Variants of a minibinder against a flavodoxin-like domain-containing protein

The target is a flavodoxin-like domain-containing protein from Selenomonadaceae.

Target sequence: MRKWAVIYSSASGNTKTIAEEIADTAGADLFPIQNAPMDLSAYEVVALGYWIRRGAPDDRMKAYLPQVADARIVFFQTHGTDVGSEHAVTSFARAAYLLGEGCEILGTFSAQGKLAPALIERRKKSDPDDTHNSPEAQKRWVRAAEHPNEEDRAAAREFVHKMEHKMDLLEKFLKAQEAKKHAHG

Starting binder sequence: MSEVLAQVIVQKKGGKFPRVASELLENESEALEMAARDLARLMRVLDFEPKKAIVATIDENGEVKAKEYDLSDPEDREKFKKEVGLKELEELE

Predicted structure:
Amino acid sequence: MRKWAVIYSSASGNTKTIAEEIADTAGADLFPIQNAPMDLSAYEVVALGYWIRRGAPDDRMKAYLPQVADARIVFFQTHGTDVGSEHAVTSFARAAYLLGEGCEILGTFSAQGKLAPALIERRKKSDPDDTHNSPEAQKRWVRAAEHPNEEDRAAAREFVHKMEHKMDLLEKFLKAQEAKKHAHG
Amino acid sequence: MSEVLAQVIVQKKGGKFPRVASELLENESEALEMAARDLARLMRVLDFEPKKAIVATIDENGEVKAKEYDLSDPEDREKFKKEVGLKELEELE
């Protein structure tokens, strides 16, 4: 396992829960964005986590990204609304654009909550006669309020192992490319 | 049991250093398609310039076969589009 840092910006806790799972799996140092380190040179991998706001990283992560330089990056993002795959890809591209110089993006991970926080708040305030405020609906709210769930956490663990495997393959590829240069050179 | 690594290398206009995105996939056709999709999405959304696409197959013995496309060269960009089966000017989706 390489040396990882996990830096996350979270509002409702969704991103924090994913960040904690990644950090535990990788044996990483874990930083909320307000404690983000200025010097990342000790880390082989920097995982940057944010929640999606209007197809972009949240404002706190947006402000930090330009300071990240000369690093191998993993992005992870959370969305609590009906965000299509187009918004997820757009948000990743915008995060990648904002990075400082010399960065390599190793991979991305997205987690979708079962119910948007805003939707849960509306349903909690709804009229008791609303079918969306039934006892069955309230059970679904409780499960959604436990977001990310175990499936999301398991996917985050698998993502860490996938990234470690990808880095092993990248090393093999780079060694093979160097061997070709010397053989032809 | 080969594994395929696809990489797309782009650069911000006026930037000094490239950005690299990498995908791990199971076959070359899927890797080419994913590289093309990543490139199209980056080019559509932001002011990136295309630099390179790389598709590397790594076999069980650790042997590597790689295809590289200089995406800053119009002729290589067309070769890349042809190999992925993209129709010209059609969006990847």

All structures and binding changes described here are computational predictions, not experimental observations.

1. Is the variant with F17K, R19L and D47G a stronger binder than the starting design, or a weaker one? A much stronger one, by prediction, and all three substitutions are carried forward. In a binder loop, Lys17 keeps phenylalanine's contacts with target Glu101 and Gly102 and adds a salt bridge to Asp70. On strand 2, Leu19 trades arginine's hydrogen bonds and salt bridge for nonpolar contact with target Cys103 and Ile105, while the binder's Val20 gains backbone pairing with that cysteine. Loop position 47 stays peripheral. Charge matching and closer strand pairing may both contribute.

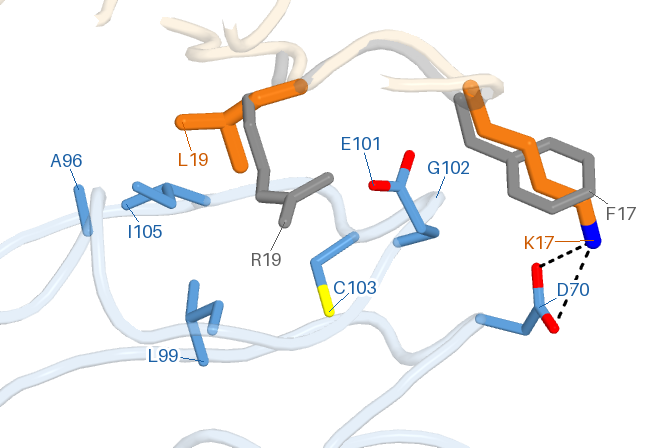
R19L and F17K, with old side chains in gray, new ones in orange, and target residues including Asp70, Glu101, Cys103 and Ile105 in blue. Throughout, dashed lines are the polar contacts of just the one model drawn; the discussion ignores those that don't recur across predictions.

2. Does the variant with L19F and L42P at least match the best design so far? No, its predicted binding falls far short. Phe19 leaves target Ile105 and lies against Leu99, Gly100, Glu101 and Cys103. Pro42 reaches target Val89, but its neighbor in helix 1, Arg44, loses a salt bridge to target Glu86. Proline cannot donate a backbone hydrogen bond and may distort the helix, though the bulkier ring at 19 could also be responsible.

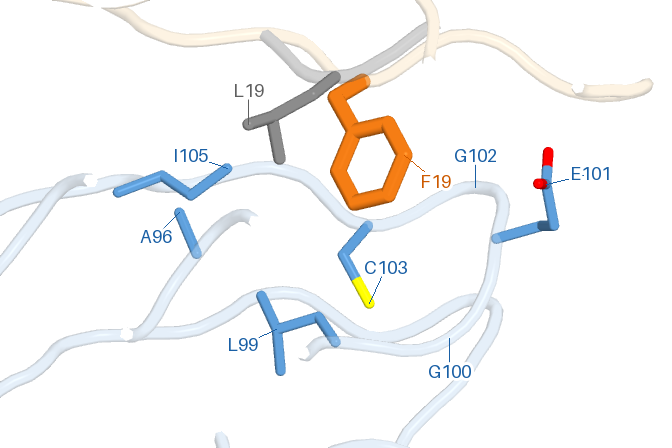
L19F, with target Leu99, Gly100, Glu101, Cys103 and Ile105.

3. How would L42Y and L46G change the binder's engagement with the target? They are predicted to strengthen it, and both are kept. Where Leu42 in helix 1 only grazes target Ala93 and Ala96, Tyr42 rests against both. These small alanines plausibly leave room for a broad ring. In the following binder loop, Leu46 has no lasting target contact, so glycine sacrifices little there.

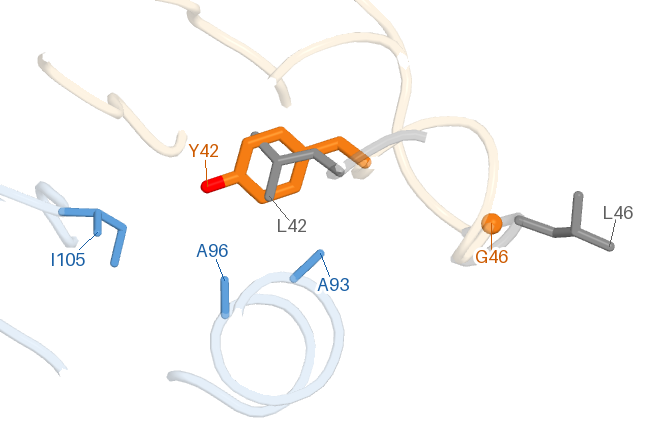
L42Y and L46G, with target Ala93, Ala96 and Ile105.

4. Put plainly, do R41I and F48I help or harm binding? They harm predicted binding severely. In helix 1, Ile41 touches target Val89 and Ala93 but lacks arginine's salt bridge to Glu86. On strand 3, Ile48 still meets target Tyr97, as phenylalanine does. Position 41 may prefer a polar side chain, or a residue that branches next to the backbone may fit poorly at 48.

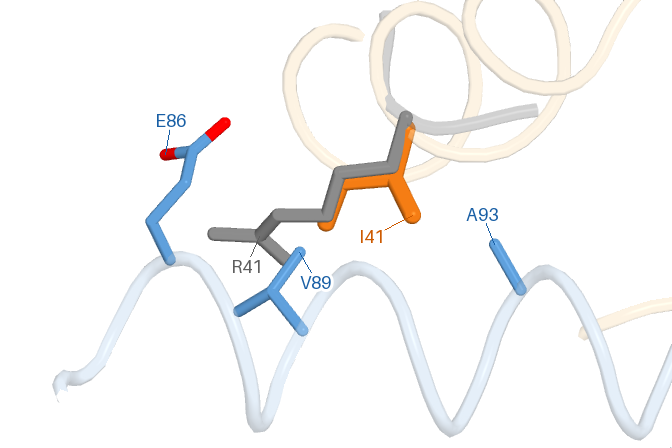
R41I, with target Glu86, Val89 and Ala93.

5. Would the variant with L19K, Y42F and I58T be preferred over the best design so far? No, it is expected to bind far less well. Lys19 leaves target Cys103 and Ile105 and hydrogen-bonds to the backbone of Leu99 and Gly100. Phe42 retains target Ala96 but loses Ala93, and Thr58 on strand 3 gives up isoleucine's contact with target Leu169. Poorer nonpolar packing across these sites is a likely cause.

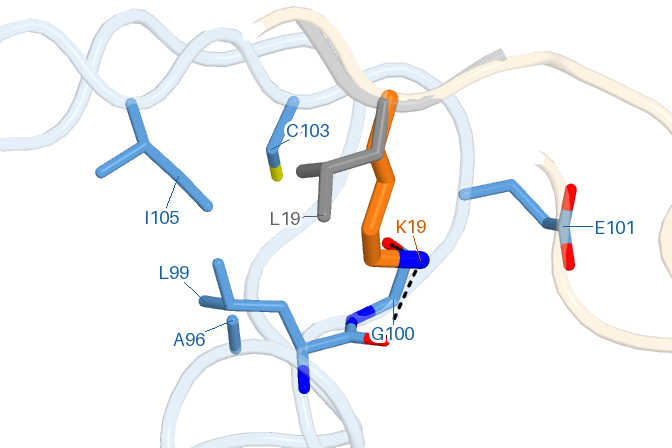
L19K, with target Ala96, Leu99, Gly100, Cys103 and Ile105.

6. Are F48V and V64A together harmful or helpful? Harmful, according to the prediction. Val48 still touches target Tyr97, with less surface to offer than phenylalanine. On strand 4, Ala64 keeps valine's contact with target Phe173 but no longer reaches Ala176. Both side chains shrink, and this variant alone cannot show which matters.

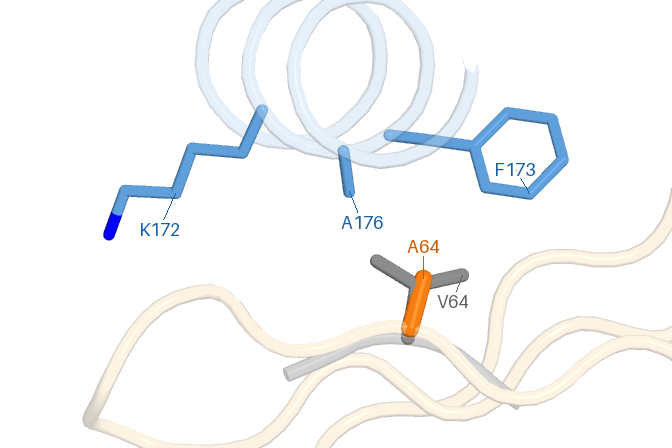
V64A, with target Lys172, Phe173 and Ala176.

7. Which better describes the variant with A21L, V45F and F48A: stronger than the best design so far, or weaker? Weaker, as modelled. Leu21 on strand 2 makes fuller contact with target Ile105 than alanine does. However, Phe45 in helix 1 meets target Thr90 in place of Ala93 and Arg94, and Ala48 loses target Tyr97. The losses along this target helix seem to outweigh the gain.

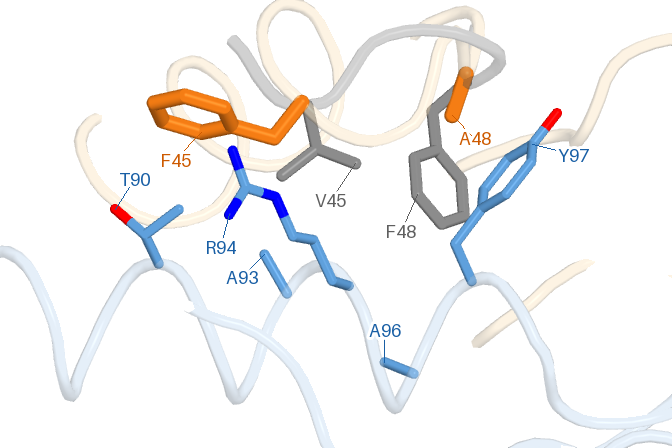
V45F and F48A, with target Thr90, Ala93, Arg94 and Tyr97.

8. If the best design so far sets the bar, does the variant with E3Q and F48W reach it? Yes, predicted binding is about equal, though neither substitution is kept. On strand 1, Gln3 preserves glutamate's hydrogen bond to target His165 and its contact with Leu169, suggesting that the charge is dispensable. Trp48 stays against target Tyr97 and adds Ala96, with no evident net benefit.

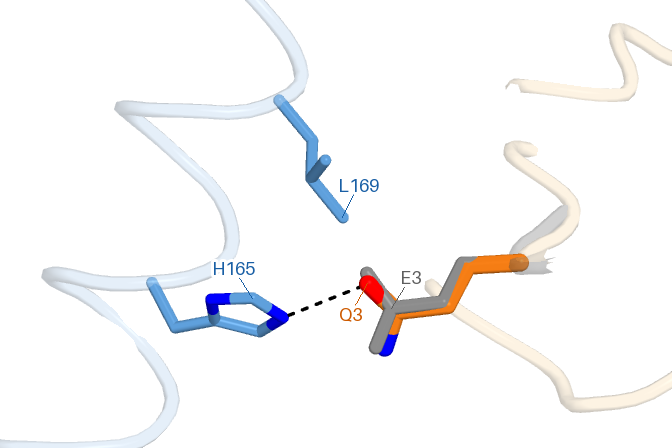
E3Q, with target His165 and Leu169.

9. What would L5F, Y42H and G47Q do to engagement with the target? They are predicted to weaken it. Phe5 on strand 1 touches target Leu170 and Phe173 just as leucine does, and the binder's Gln47 remains at the margin. His42 loses tyrosine's contact with target Ala93 and only brushes Ala96. Its smaller, more polar ring may cover these alanines poorly, although its effect is not isolated.

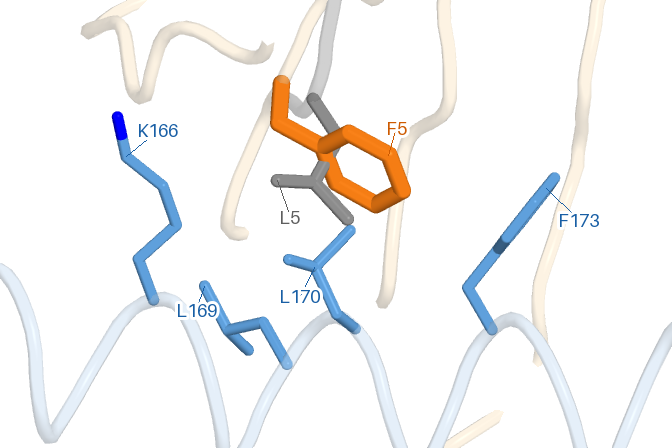
L5F, with target Lys166, Leu169, Leu170 and Phe173.

10. In plain terms, do K17R and P18V help or harm the binder? They do great harm to its predicted binding. Arg17 reproduces lysine's contacts, including the salt bridge to target Asp70, and Val18, like proline, scarcely reaches the target. The contacts do not explain the drop. One possibility is that proline's rigid backbone helps shape this binder loop.

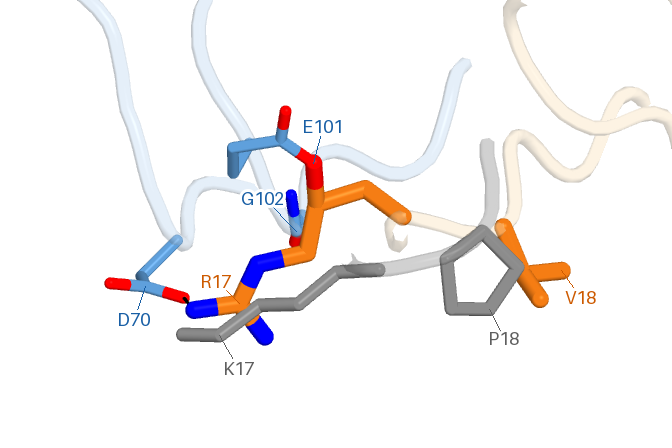
K17R and P18V, with target Asp70, Glu101 and Gly102.

11. Is the variant with L5I and V64A preferable to the best design so far? No, the two are expected to bind about equally, so the variant is set aside. Ile5 keeps target Leu170 and exchanges Phe173 for Leu169. Ala64 again loses target Ala176, while its backbone gains a hydrogen bond to target Lys180. Tolerance of V64A here suggests that F48V was the costlier substitution in variant 6.

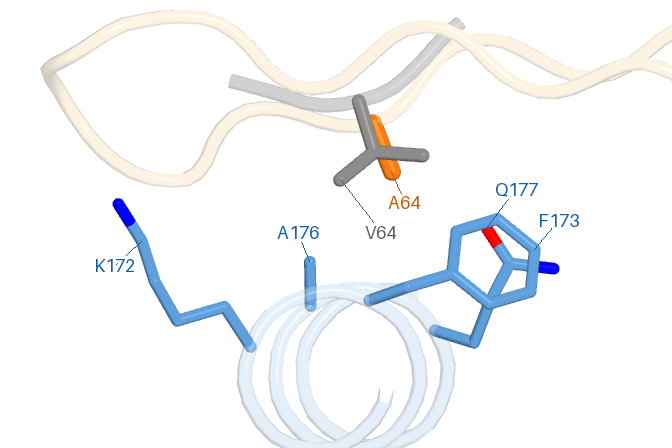
V64A, with target Lys172, Phe173, Ala176 and Gln177.

12. Is the pairing of Y42F and G46F harmful or helpful? Harmful, the computation suggests. Lacking the hydroxyl, Phe42 keeps target Ala96 but trades Ala93 for Ile105. Phe46 adds bulk to the binder loop yet only skims target Tyr97. As in variant 5, phenylalanine at 42 seems to sit differently from tyrosine, though losing glycine's flexibility could also count.

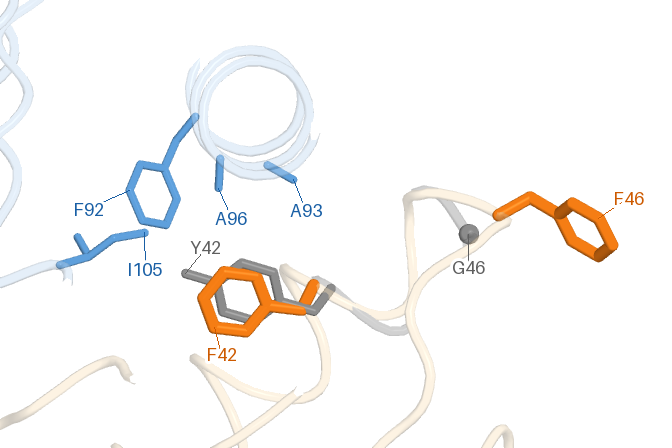
Y42F and G46F, with target Phe92, Ala93, Ala96 and Ile105.

13. Do L5W, P18Y and A66L make a stronger binder than the best design so far, or a weaker one? A weaker one, by prediction. Trp5 keeps target Leu170 but shifts from Phe173 to Lys166, and the binder's nearby Glu3 loses its hydrogen bond to target His165. Tyr18 in the loop and Leu66 on strand 4 hardly meet the target, like the residues they replace. Tryptophan may crowd strand 1, and removing the proline may again carry a cost.

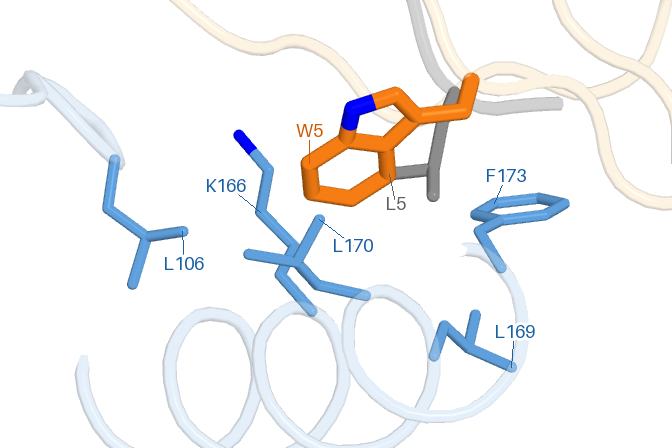
L5W, with target Lys166, Leu169, Leu170 and Phe173.

14. Is the variant with Q7I and G47Q at least as good as the best design so far? Yes, it surpasses it in predicted binding, and both substitutions are carried forward. On strand 1, Gln7 makes only glancing contacts, whereas Ile7 settles against target Phe173. The binder's Ala21 also gains contact with target Ile105. Gln47, like glycine, merely brushes target Tyr97, so a nonpolar partner for the phenylalanine ring is the likelier explanation, though it is not tested alone.

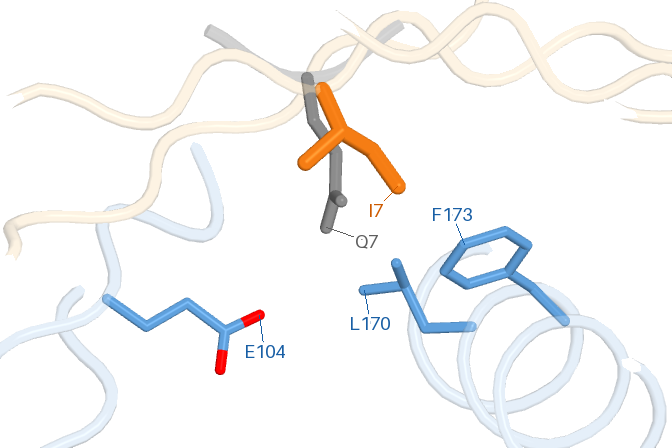
Q7I, with target Glu104, Leu170 and Phe173.

15. How would R41E and F48M alter engagement with the target? They leave predicted engagement about the same and are not kept. Glu41 loses arginine's salt bridge to target Glu86, but still touches Val89 and gains a hydrogen bond to Thr90. Met48 maintains the contact with target Tyr97. The salt bridge thus appears replaceable, and flexible methionine may stand in for a ring better than isoleucine or valine does.

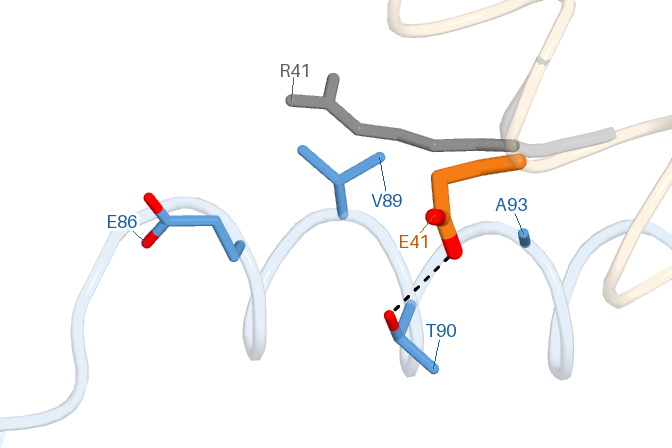
R41E, with target Glu86, Val89, Thr90 and Ala93.

16. Simply put, do K12I, K17D and G62Q help or harm binding? They are predicted to harm it greatly. On strand 1, Ile12 loses lysine's hydrogen bonds to the backbone of target Tyr97 and Leu99. Asp17 forfeits the salt bridge to target Asp70 and brings a negative charge to an acidic patch. The binder's Val20 also loses its backbone pairing with target Cys103. A new hydrogen bond from Gln62 on strand 4 to target Lys172 apparently cannot compensate.

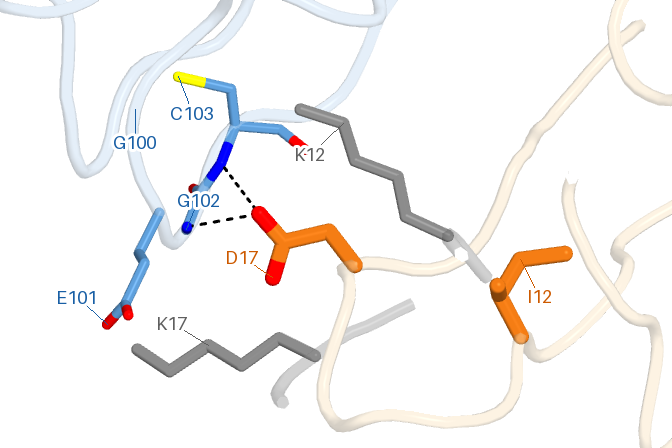
K17D and K12I, with the old binder laid onto the new pose beside target Gly100, Glu101, Gly102 and Cys103.

The best design overall is variant 14, which is predicted to bind far better than the start. It differs from the starting design by Q7I, F17K, R19L, L42Y, L46G and D47Q.

Final binder sequence: MSEVLAIVIVQKKGGKKPLVASELLENESEALEMAARDLARYMRVGQFEPKKAIVATIDENGEVKAKEYDLSDPEDREKFKKEVGLKELEELE

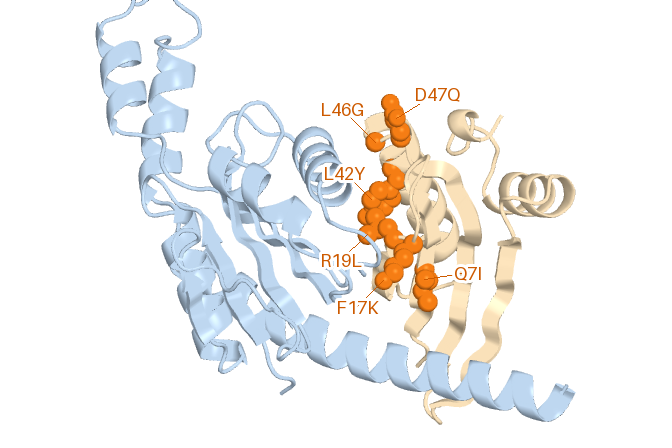
The final complex, with the target in pale blue, the binder in pale orange, and side chains that differ from the start as orange spheres.

The predictions favor a binder whose strand 2 pairs, through the backbone of Val20 and Ser22, with target Cys103 and Ile105, while a leucine at binder position 19 covers those same residues. Nearby, they favor lysine at 12 to reach the target backbone and lysine at 17 to meet target Asp70. Along one target helix, the preferred partners are Tyr42 for target Ala93 and Ala96, a compact Val45 for target Ala93 and Arg94, and an aromatic residue or methionine at 48 for target Tyr97. On the other helix, target Leu169, Leu170 and Phe173 suit aliphatic side chains at binder positions 5, 7, 24, 54, 56, 58 and 64. Binder positions 3 and 41 appear to accept more than one polar side chain.

Because the substitutions come in groups, the cautions are inferences. The predictions argue against proline within helix 1, replacing the binder's Pro18 or Tyr42, a nonpolar residue at 12, an acidic one at 17, phenylalanine or lysine at 19, bulky rings at 5, 45 or 46, and small or beta-branched side chains at 48.